# Nanobody variants against a Mesonia receiver domain

The target is a response regulator receiver domain-containing protein from Mesonia.

Target sequence: MKICIIDDDKIYQLLMRKLISKIDANITVKVFCNGEDAFNFYKENTCTSEIILLDINMPKMNGWKFLDNIEEKKFKNSKIYLTTSSIAYSDKEKAKKYSIIEDYLVKPLTKEKIRELIKPYII

Its site combines helices and a loop. The helices supply the largely hydrophobic Ile11, Tyr12, Leu14, Leu15, Met16 and Leu19, along with the positively charged Lys18, Lys22 and Lys111. The loop supplies Pro108, Leu109 and Thr110.

The binder is a 116-residue nanobody, numbered sequentially rather than by an antibody scheme.

Starting sequence: QLQLVESGGGLVQAGGSLRLSCTASGSSDFMGWFRQGPGKEREFVAVIDTDTGNTYYVDSVKGRFTISRDNAKNTLYLQMNSLKSEDTAVYYCAANDIEIGGFWYWGKGTRVTVSS

Here is the predicted structure of the unmutated complex.
Amino acid sequence: MKICIIDDDKIYQLLMRKLISKIDANITVKVFCNGEDAFNFYKENTCTSEIILLDINMPKMNGWKFLDNIEEKKFKNSKIYLTTSSIAYSDKEKAKKYSIIEDYLVKPLTKEKIRELIKPYII
Amino acid sequence: QLQLVESGGGLVQAGGSLRLSCTASGSSDFMGWFRQGPGKEREFVAVIDTDTGNTYYVDSVKGRFTISRDNAKNTLYLQMNSLKSEDTAVYYCAANDIEIGGFWYWGKGTRVTVSS
Repeated sequence: MKICIIDDDKIYQLLMRKLISKIDANITVKVFCNGEDAFNFYKENTCTSEIILLDINMPKMNGWKFLDNIEEKKFKNSKIYLTTSSIAYSDKEKAKKYSIIEDYLVKPLTKEKIRELIKPYII
Repeated sequence: QLQLVESGGGLVQAGGSLRLSCTASGSSDFMGWFRQGPGKEREFVAVIDTDTGNTYYVDSVKGRFTISRDNAKNTLYLQMNSLKSEDTAVYYCAANDIEIGGFWYWGKGTRVTVSS
């Protein structure tokens, strides 16, 4: 299976890649360091990642702008999770307006949370 | 709880060198150095993966700073060369157990002052 992380925090990405590798070394991790690079890639490519961890706060193209501009059909086999370092009521309400969002998660994601997310895809 | 004890901070002239040490009371998946300059937020400086030995640096210190570890002693080093005034900060040793996500254990910090 494949997990995509769209997040400008390079240390967070490093930690997440290592954590996922320790849970299951066969999981492929794809990373983008900003929303704009991810958007440009998925303009031309259907998403093959089963899980997308999308940070809200990023330079150039934030998580909301990314969601506003993508073609949803390219993500039909993907579960998109919004991630944030803190919960804001307005962000939680805004997330409900996006049917493509599976859930709204607070960083850092624990090992137990990652296992919950991947459980449907591994035996 | 993991304990981290830093040493090696001090006053040094610009262009000089300093070596920081950090002794850890246990093992972790990552170890690193972060710093906090006057009126600034704490920033990542260098991190090492204790399994693979892979190292990661902030761009502003690449080629000048070297992170290393003595695995037998659980001791982390930061060799700082070609020091500049903007390197003036409190340097924190840090360790991360990836099972707790993005949480870091922190030392008390050691002050580095680079004079012109």

All structures and binding changes here are predicted, not measured. Each candidate makes one or more replacements in the parent, the best binder so far, and is compared with it.

## The CDR3 loop

What does Gly101→Ala do to the strength of the complex?

Result: It is predicted to strengthen it. Gly101, in the binder's third hypervariable loop (CDR3), only grazes target Pro108 and Leu109. Alanine rests against target Leu15 and Met16 and forms a backbone-to-backbone hydrogen bond with Leu109. Nearby, binder Glu99 gains a similar bond with target Lys111, and binder Ile100 settles against target Pro108. The added methyl group probably fills hydrophobic space while steadying a flexible loop. This candidate becomes the parent.

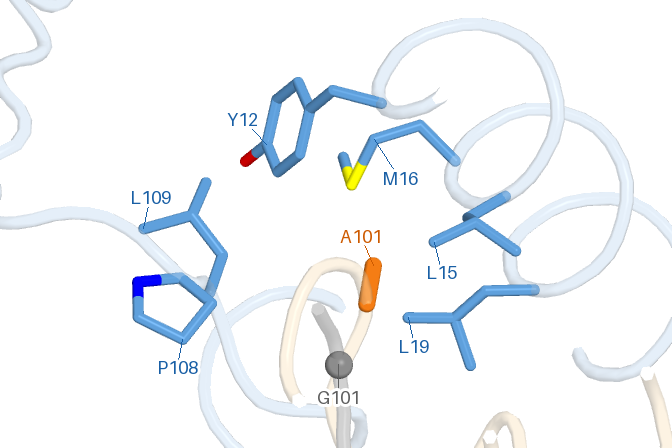
Gly101→Ala, with the old side chain in gray, the new in orange, and target residues including Leu15, Met16 and Leu109 in blue. Each close-up shows one of several predicted models, with close polar atoms joined by dashes; only those that persist from model to model count as bonds in the text.

Which direction does binding move with Asn96→Leu/Ala101→Tyr?

Result: Downward, in the prediction. Leu96 meets target Leu15, as asparagine does. Tyr101 spreads beyond alanine's contacts to target Tyr12, Leu19 and Pro108, and still hydrogen-bonds to the Leu109 backbone. However, the binder loses Glu99's backbone bond to target Lys111, Ile100's contact with target Pro108 and Trp104's with target Ile11. Extra bulk may displace the loop, though neither replacement can be blamed alone.

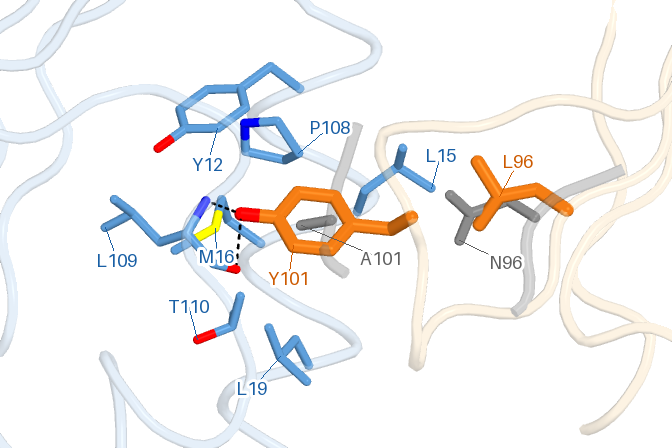
Asn96→Leu/Ala101→Tyr beside target Tyr12, Leu15, Met16, Leu19 and the Pro108 to Thr110 loop.

## CDR2 and the base of CDR3, facing the helix

Is Asp49→Ser/Tyr56→His a help, a hindrance, or neither for binding the target?

Result: A predicted hindrance. In the binder's CDR2 region, Asp49 forms a salt bridge with target Lys18, which the uncharged serine hardly reaches. His56 keeps tyrosine's contact with target Leu14. The lost bridge is the visible difference, but a paired change does not establish it as the cause.

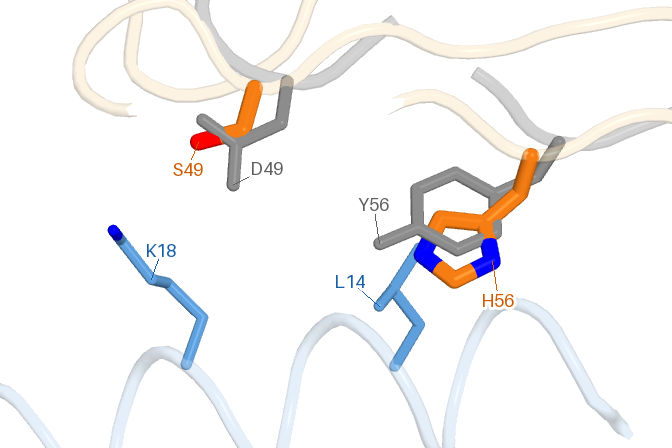
Asp49→Ser/Tyr56→His with target Leu14 and Lys18.

How, does Trp104→Gly change binding to the target?

Result: It boosts computed binding. Trp104, late in CDR3, lies against target Ile11 and Leu15, whereas glycine makes no lasting contact. Binder Phe103 takes over both partners, and binder Asp29 gains contact with target Lys18, although binder Ile98 withdraws from target Leu15, Lys18 and Leu19. Removing the large ring plausibly lets the loop rearrange and seat Phe103 on the helix. Gly104 is carried forward.

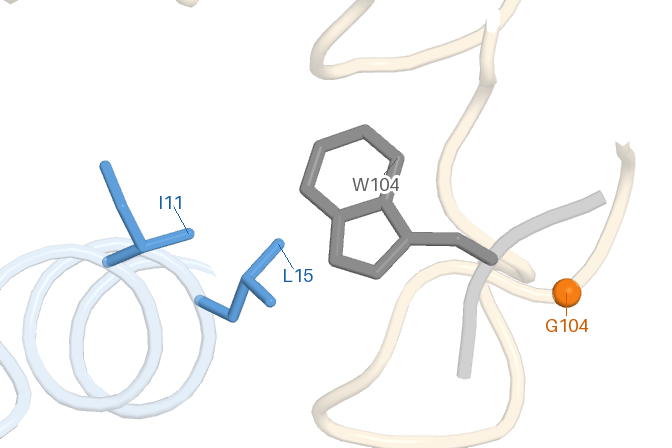
Trp104→Gly with target Ile11 and Leu15.

Is Asp51→Glu expected to be affinity-enhancing or affinity-reducing?

Result: Expected to be neither. In this parent, CDR2's Asp51 only brushes target Lys18, and the longer glutamate forms a salt bridge with it. The attraction may be offset by the cost of ordering and partly dehydrating flexible, charged side chains. Asp51 stays.

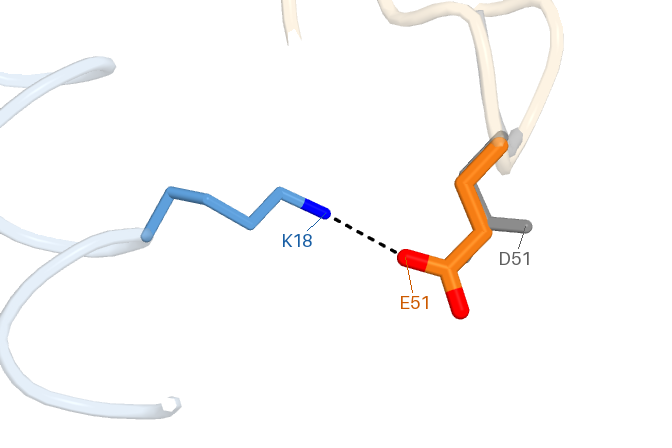
Asp51→Glu with target Lys18.

## CDR3 near target Pro108 and Lys111

What does Ile98→Pro/Gly102→Arg do to the strength of the complex?

Result: It strengthens the modelled complex. Pro98, like isoleucine, has only glancing contact with target Leu19 and Lys111. Arg102 lies against target Pro108, where glycine merely skims that residue and Leu15. Proline may stiffen the loop, and arginine adds contact surface, but this comparison cannot divide the credit. Both replacements enter the parent.

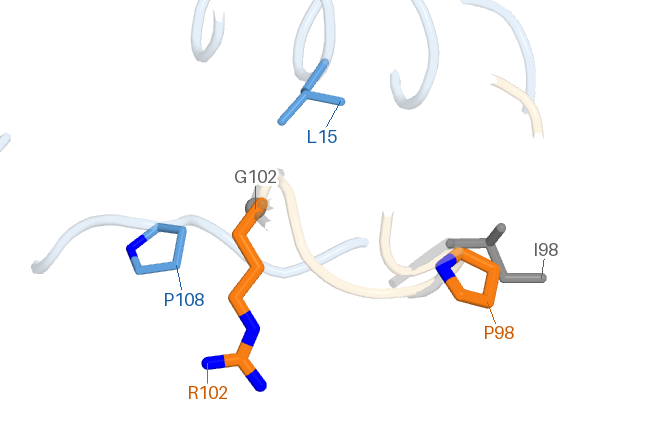
Ile98→Pro/Gly102→Arg with target Leu15 and Pro108.

Which way does binding move with Glu99→Tyr?

Result: Nowhere; predicted binding stays flat. Both residues hydrogen-bond through their backbone to that of target Lys111. Such a bond needs no particular side chain, which may explain why an aromatic ring can stand in for an acid. The parent keeps Glu99.

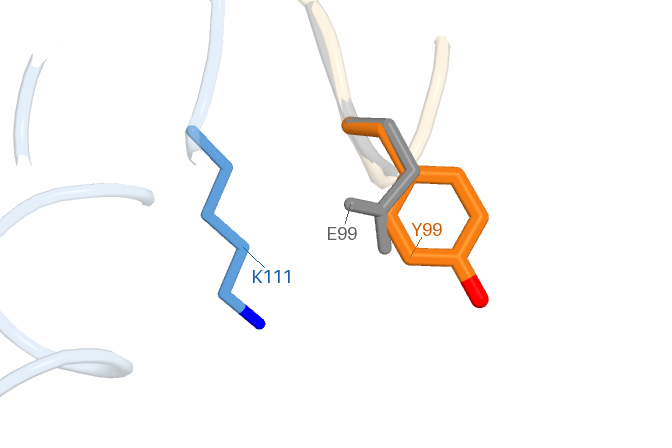
Glu99→Tyr with target Lys111.

## The flanks of CDR2

What is the verdict on Tyr56→Gly: a help, a hindrance, or neither?

Result: Neither, by the prediction. Tyrosine leans on target Leu14, and glycine has no steady partner. Binder Val47 comes into contact with that leucine instead, perhaps compensating for the missing ring. Tyr56 is retained.

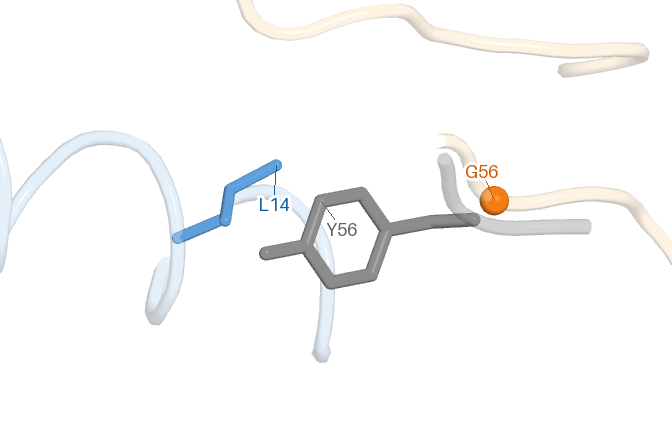
Tyr56→Gly with target Leu14.

How does Val47→Ile change binding to the target?

Result: It leaves computed binding as is. Valine scarcely reaches target Ile11, while the larger isoleucine sits against it. Binder Asp51 also gains a salt bridge with target Lys22. These added contacts bring no evident benefit, and Val47 stays.

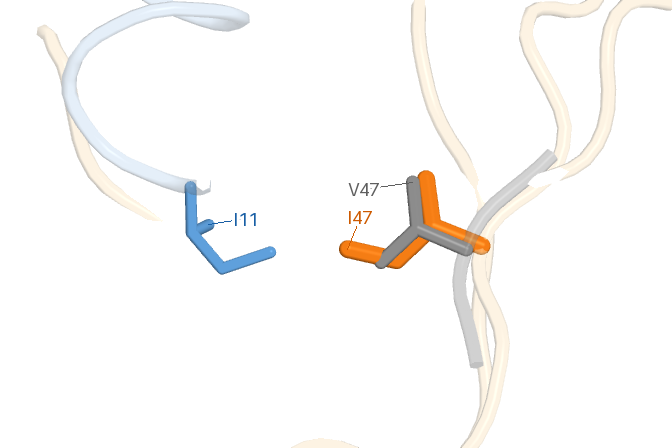
Val47→Ile with target Ile11.

## The hydrophobic surface from loop to helix

Is Ile100→Tyr expected to enhance or reduce affinity?

Result: Expected to reduce it. Both residues at this CDR3 position rest on target Pro108 and Thr110, so the contacts do not explain the drop. A compact, branched side chain may fit this loop surface better than a long, flat one. Ile100 remains.

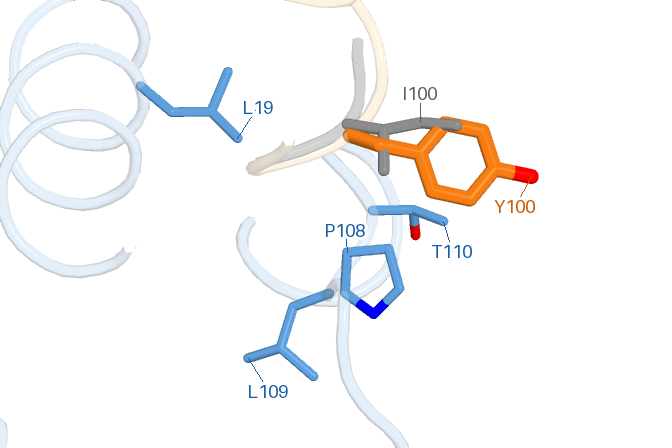
Ile100→Tyr with target Leu19, Pro108, Leu109 and Thr110.

What does Ala101→Pro/Phe103→Trp do to the strength of the complex?

Result: It is predicted to weaken it greatly. Pro101 keeps alanine's contacts with target Tyr12, Leu15 and Met16 and also presses against Leu19, Pro108 and Leu109, but the backbone hydrogen bond to Leu109 disappears. Trp103 meets target Ile11 and Leu15, as phenylalanine does. Proline lacks an amide hydrogen and restricts backbone shape, making it a plausible culprit, although the bulkier tryptophan may contribute. Neither is kept.

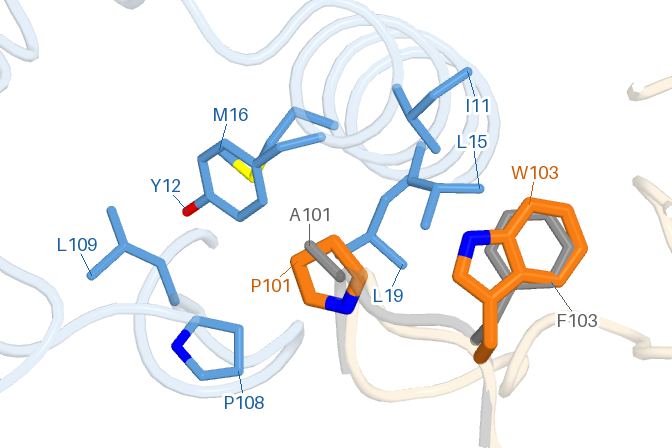
Ala101→Pro/Phe103→Trp with target residues including Ile11, Leu15, Met16 and Leu109.

Which direction does binding move with Val47→Leu?

Result: It stays level in the model. Valine grazes target Ile11, and leucine grazes both Ile11 and Leu14, while binder Asp51 again gains a bridge to target Lys22. With three aliphatic residues performing alike, binder position 47 appears tolerant of modest changes in shape. The parent is unchanged.

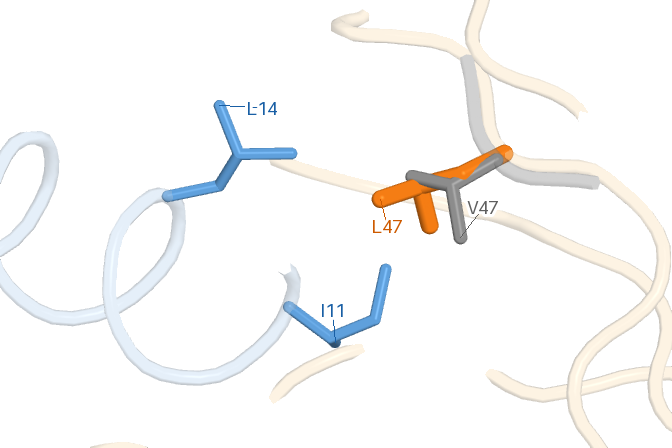
Val47→Leu with target Ile11 and Leu14.

## Contacts with target Pro108 and Leu14

Is Arg102→Glu a help, a hindrance, or neither for binding?

Result: A hindrance, as computed. Glutamate still lies against target Pro108, but binder Ile100 loses its own contact with that proline. The shorter, oppositely charged side chain may shift how CDR3 sits, though the effects of length and charge cannot be separated here.

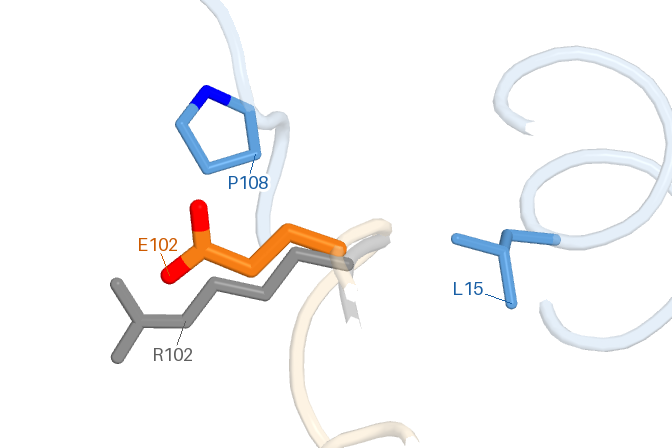
Arg102→Glu with target Leu15 and Pro108.

Briefly, how does Arg102→Tyr change binding?

Result: It erodes predicted binding. Tyrosine contacts target Pro108 just as arginine does, leaving no obvious cause. Aromatic rings often stack well on proline, but that general tendency does not make tyrosine a match for arginine here.

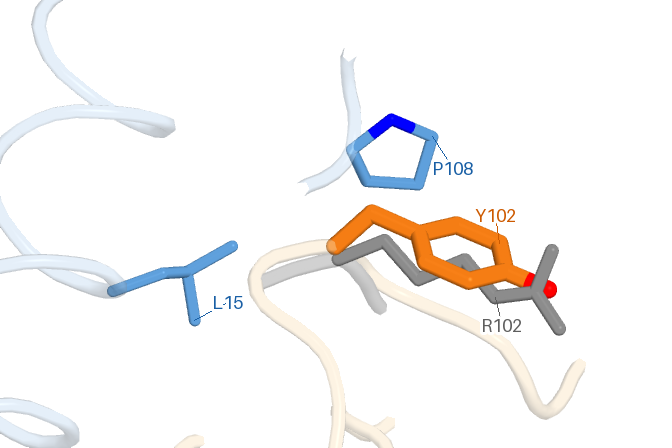
Arg102→Tyr with target Leu15 and Pro108.

Is Tyr56→His expected to be affinity-enhancing or affinity-reducing?

Result: Expected to be neither. Histidine's smaller ring preserves the contact with target Leu14. Together with the glycine variant, this suggests that binder position 56 is permissive. It also points toward serine, or the combination, as the trouble in Asp49→Ser/Tyr56→His, although that candidate has a different parent. Tyr56 stays.

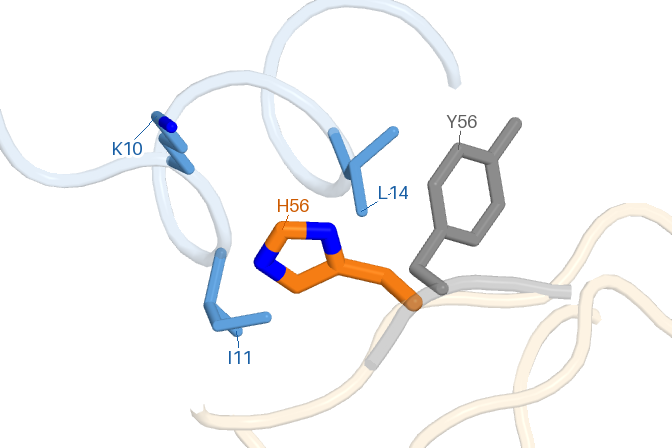
Tyr56→His with target Lys10, Ile11 and Leu14.

What does Arg102→Phe do to the strength of the complex?

Result: It weakens the modelled complex. Contact with target Pro108 again survives and so cannot explain the loss. Arginine outperforms an acid and two aromatics, suggesting that its positive charge or flexible reach matters. The parent keeps Arg102.

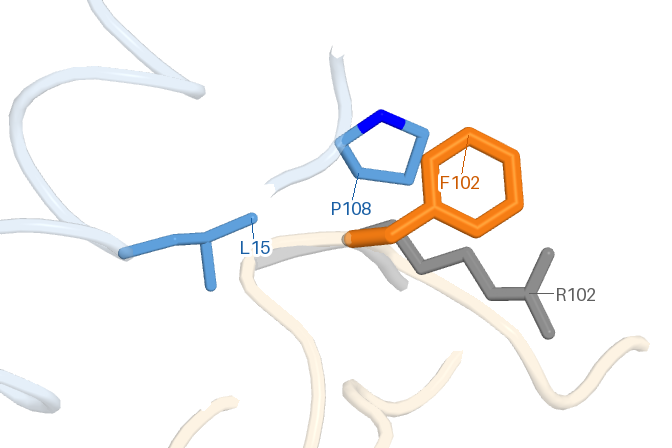
Arg102→Phe with target Leu15 and Pro108.

## Around the target's lysines

Which way does binding move with Glu99→Asp/Gly104→His?

Result: Downward, by the prediction. Asp99 keeps the backbone bond to target Lys111 and adds close contact and a salt bridge with it, while binder Asp51 gains a bridge to target Lys22. His104, like glycine, has no stable target contact. These gains do not account for a decline. Binder position 104 may need glycine's small size or flexibility, consistent with its advantage over tryptophan, but neither replacement is tested alone. The parent stands.

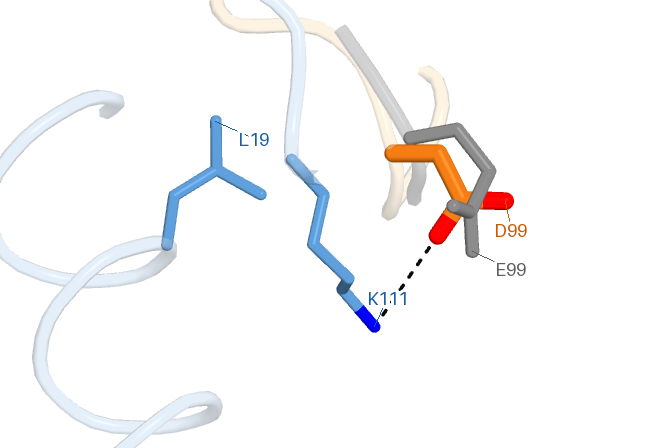
Glu99→Asp with target Leu19 and Lys111.

What is the verdict on Asp49→Tyr: a help, a hindrance, or neither?

Result: Neither, really, for predicted binding. The salt bridge to target Lys18 is lost, and tyrosine only brushes target Leu14. Binder Tyr56 shifts from that leucine to target Ile11. The bridge therefore seems dispensable here, which cautions against blaming its loss alone for the Asp49→Ser/Tyr56→His outcome. Asp49 is retained.

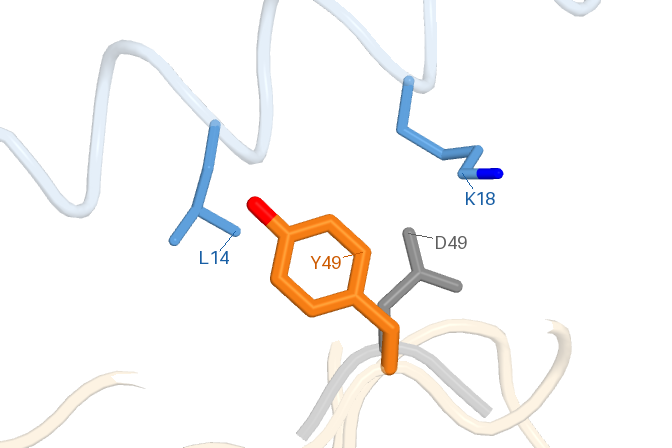
Asp49→Tyr with target Leu14 and Lys18.

## The whole interface

The best design carries Ile98→Pro/Gly101→Ala/Gly102→Arg/Trp104→Gly. It is predicted to bind far better than the start, and its interface is modelled with confidence.

Final sequence: QLQLVESGGGLVQAGGSLRLSCTASGSSDFMGWFRQGPGKEREFVAVIDTDTGNTYYVDSVKGRFTISRDNAKNTLYLQMNSLKSEDTAVYYCAANDPEIARFGYWGKGTRVTVSS

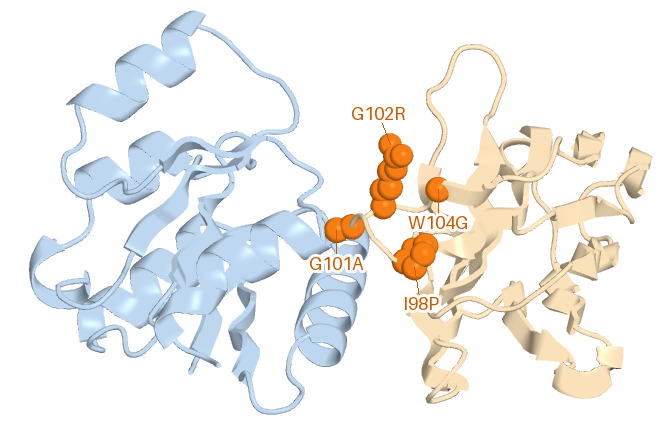
The final complex, with the target in pale blue, the binder in pale orange and side chains that differ from the start as orange spheres.

The predictions favor a CDR3 that covers the target's hydrophobic helix surface while making backbone hydrogen bonds around its loop. A small alanine at binder position 101 does both, touching target Tyr12, Leu15 and Met16 and bonding to Leu109. Binder position 99 bonds to the backbone of target Lys111 with either glutamate or tyrosine. The favored neighbors are branched Ile100 over target Pro108 and Thr110, long, positive Arg102 on target Pro108, and aromatic Phe103 on target Ile11 and Leu15, with binder Gly104 apparently leaving it room.

Outside this stretch, binder Phe30, Phe44 and Asn96 touch the helix, and binder Asp29, Asp49 and Asp51 form salt bridges with target Lys18 or Lys22. Binder positions 29, 30 and 44 are never varied, so their preferences are unknown, while the single replacements at 47, 49, 51 and 56 make little difference.

The predictions disfavor tyrosine at binder position 100, glutamate or the tested aromatics at 102, and tryptophan at 104. Tyrosine and proline at 101 are also suspect, though only from paired replacements. Overall, they favor preserving the fit and backbone hydrogen bonds of CDR3 over adding bulk or salt bridges.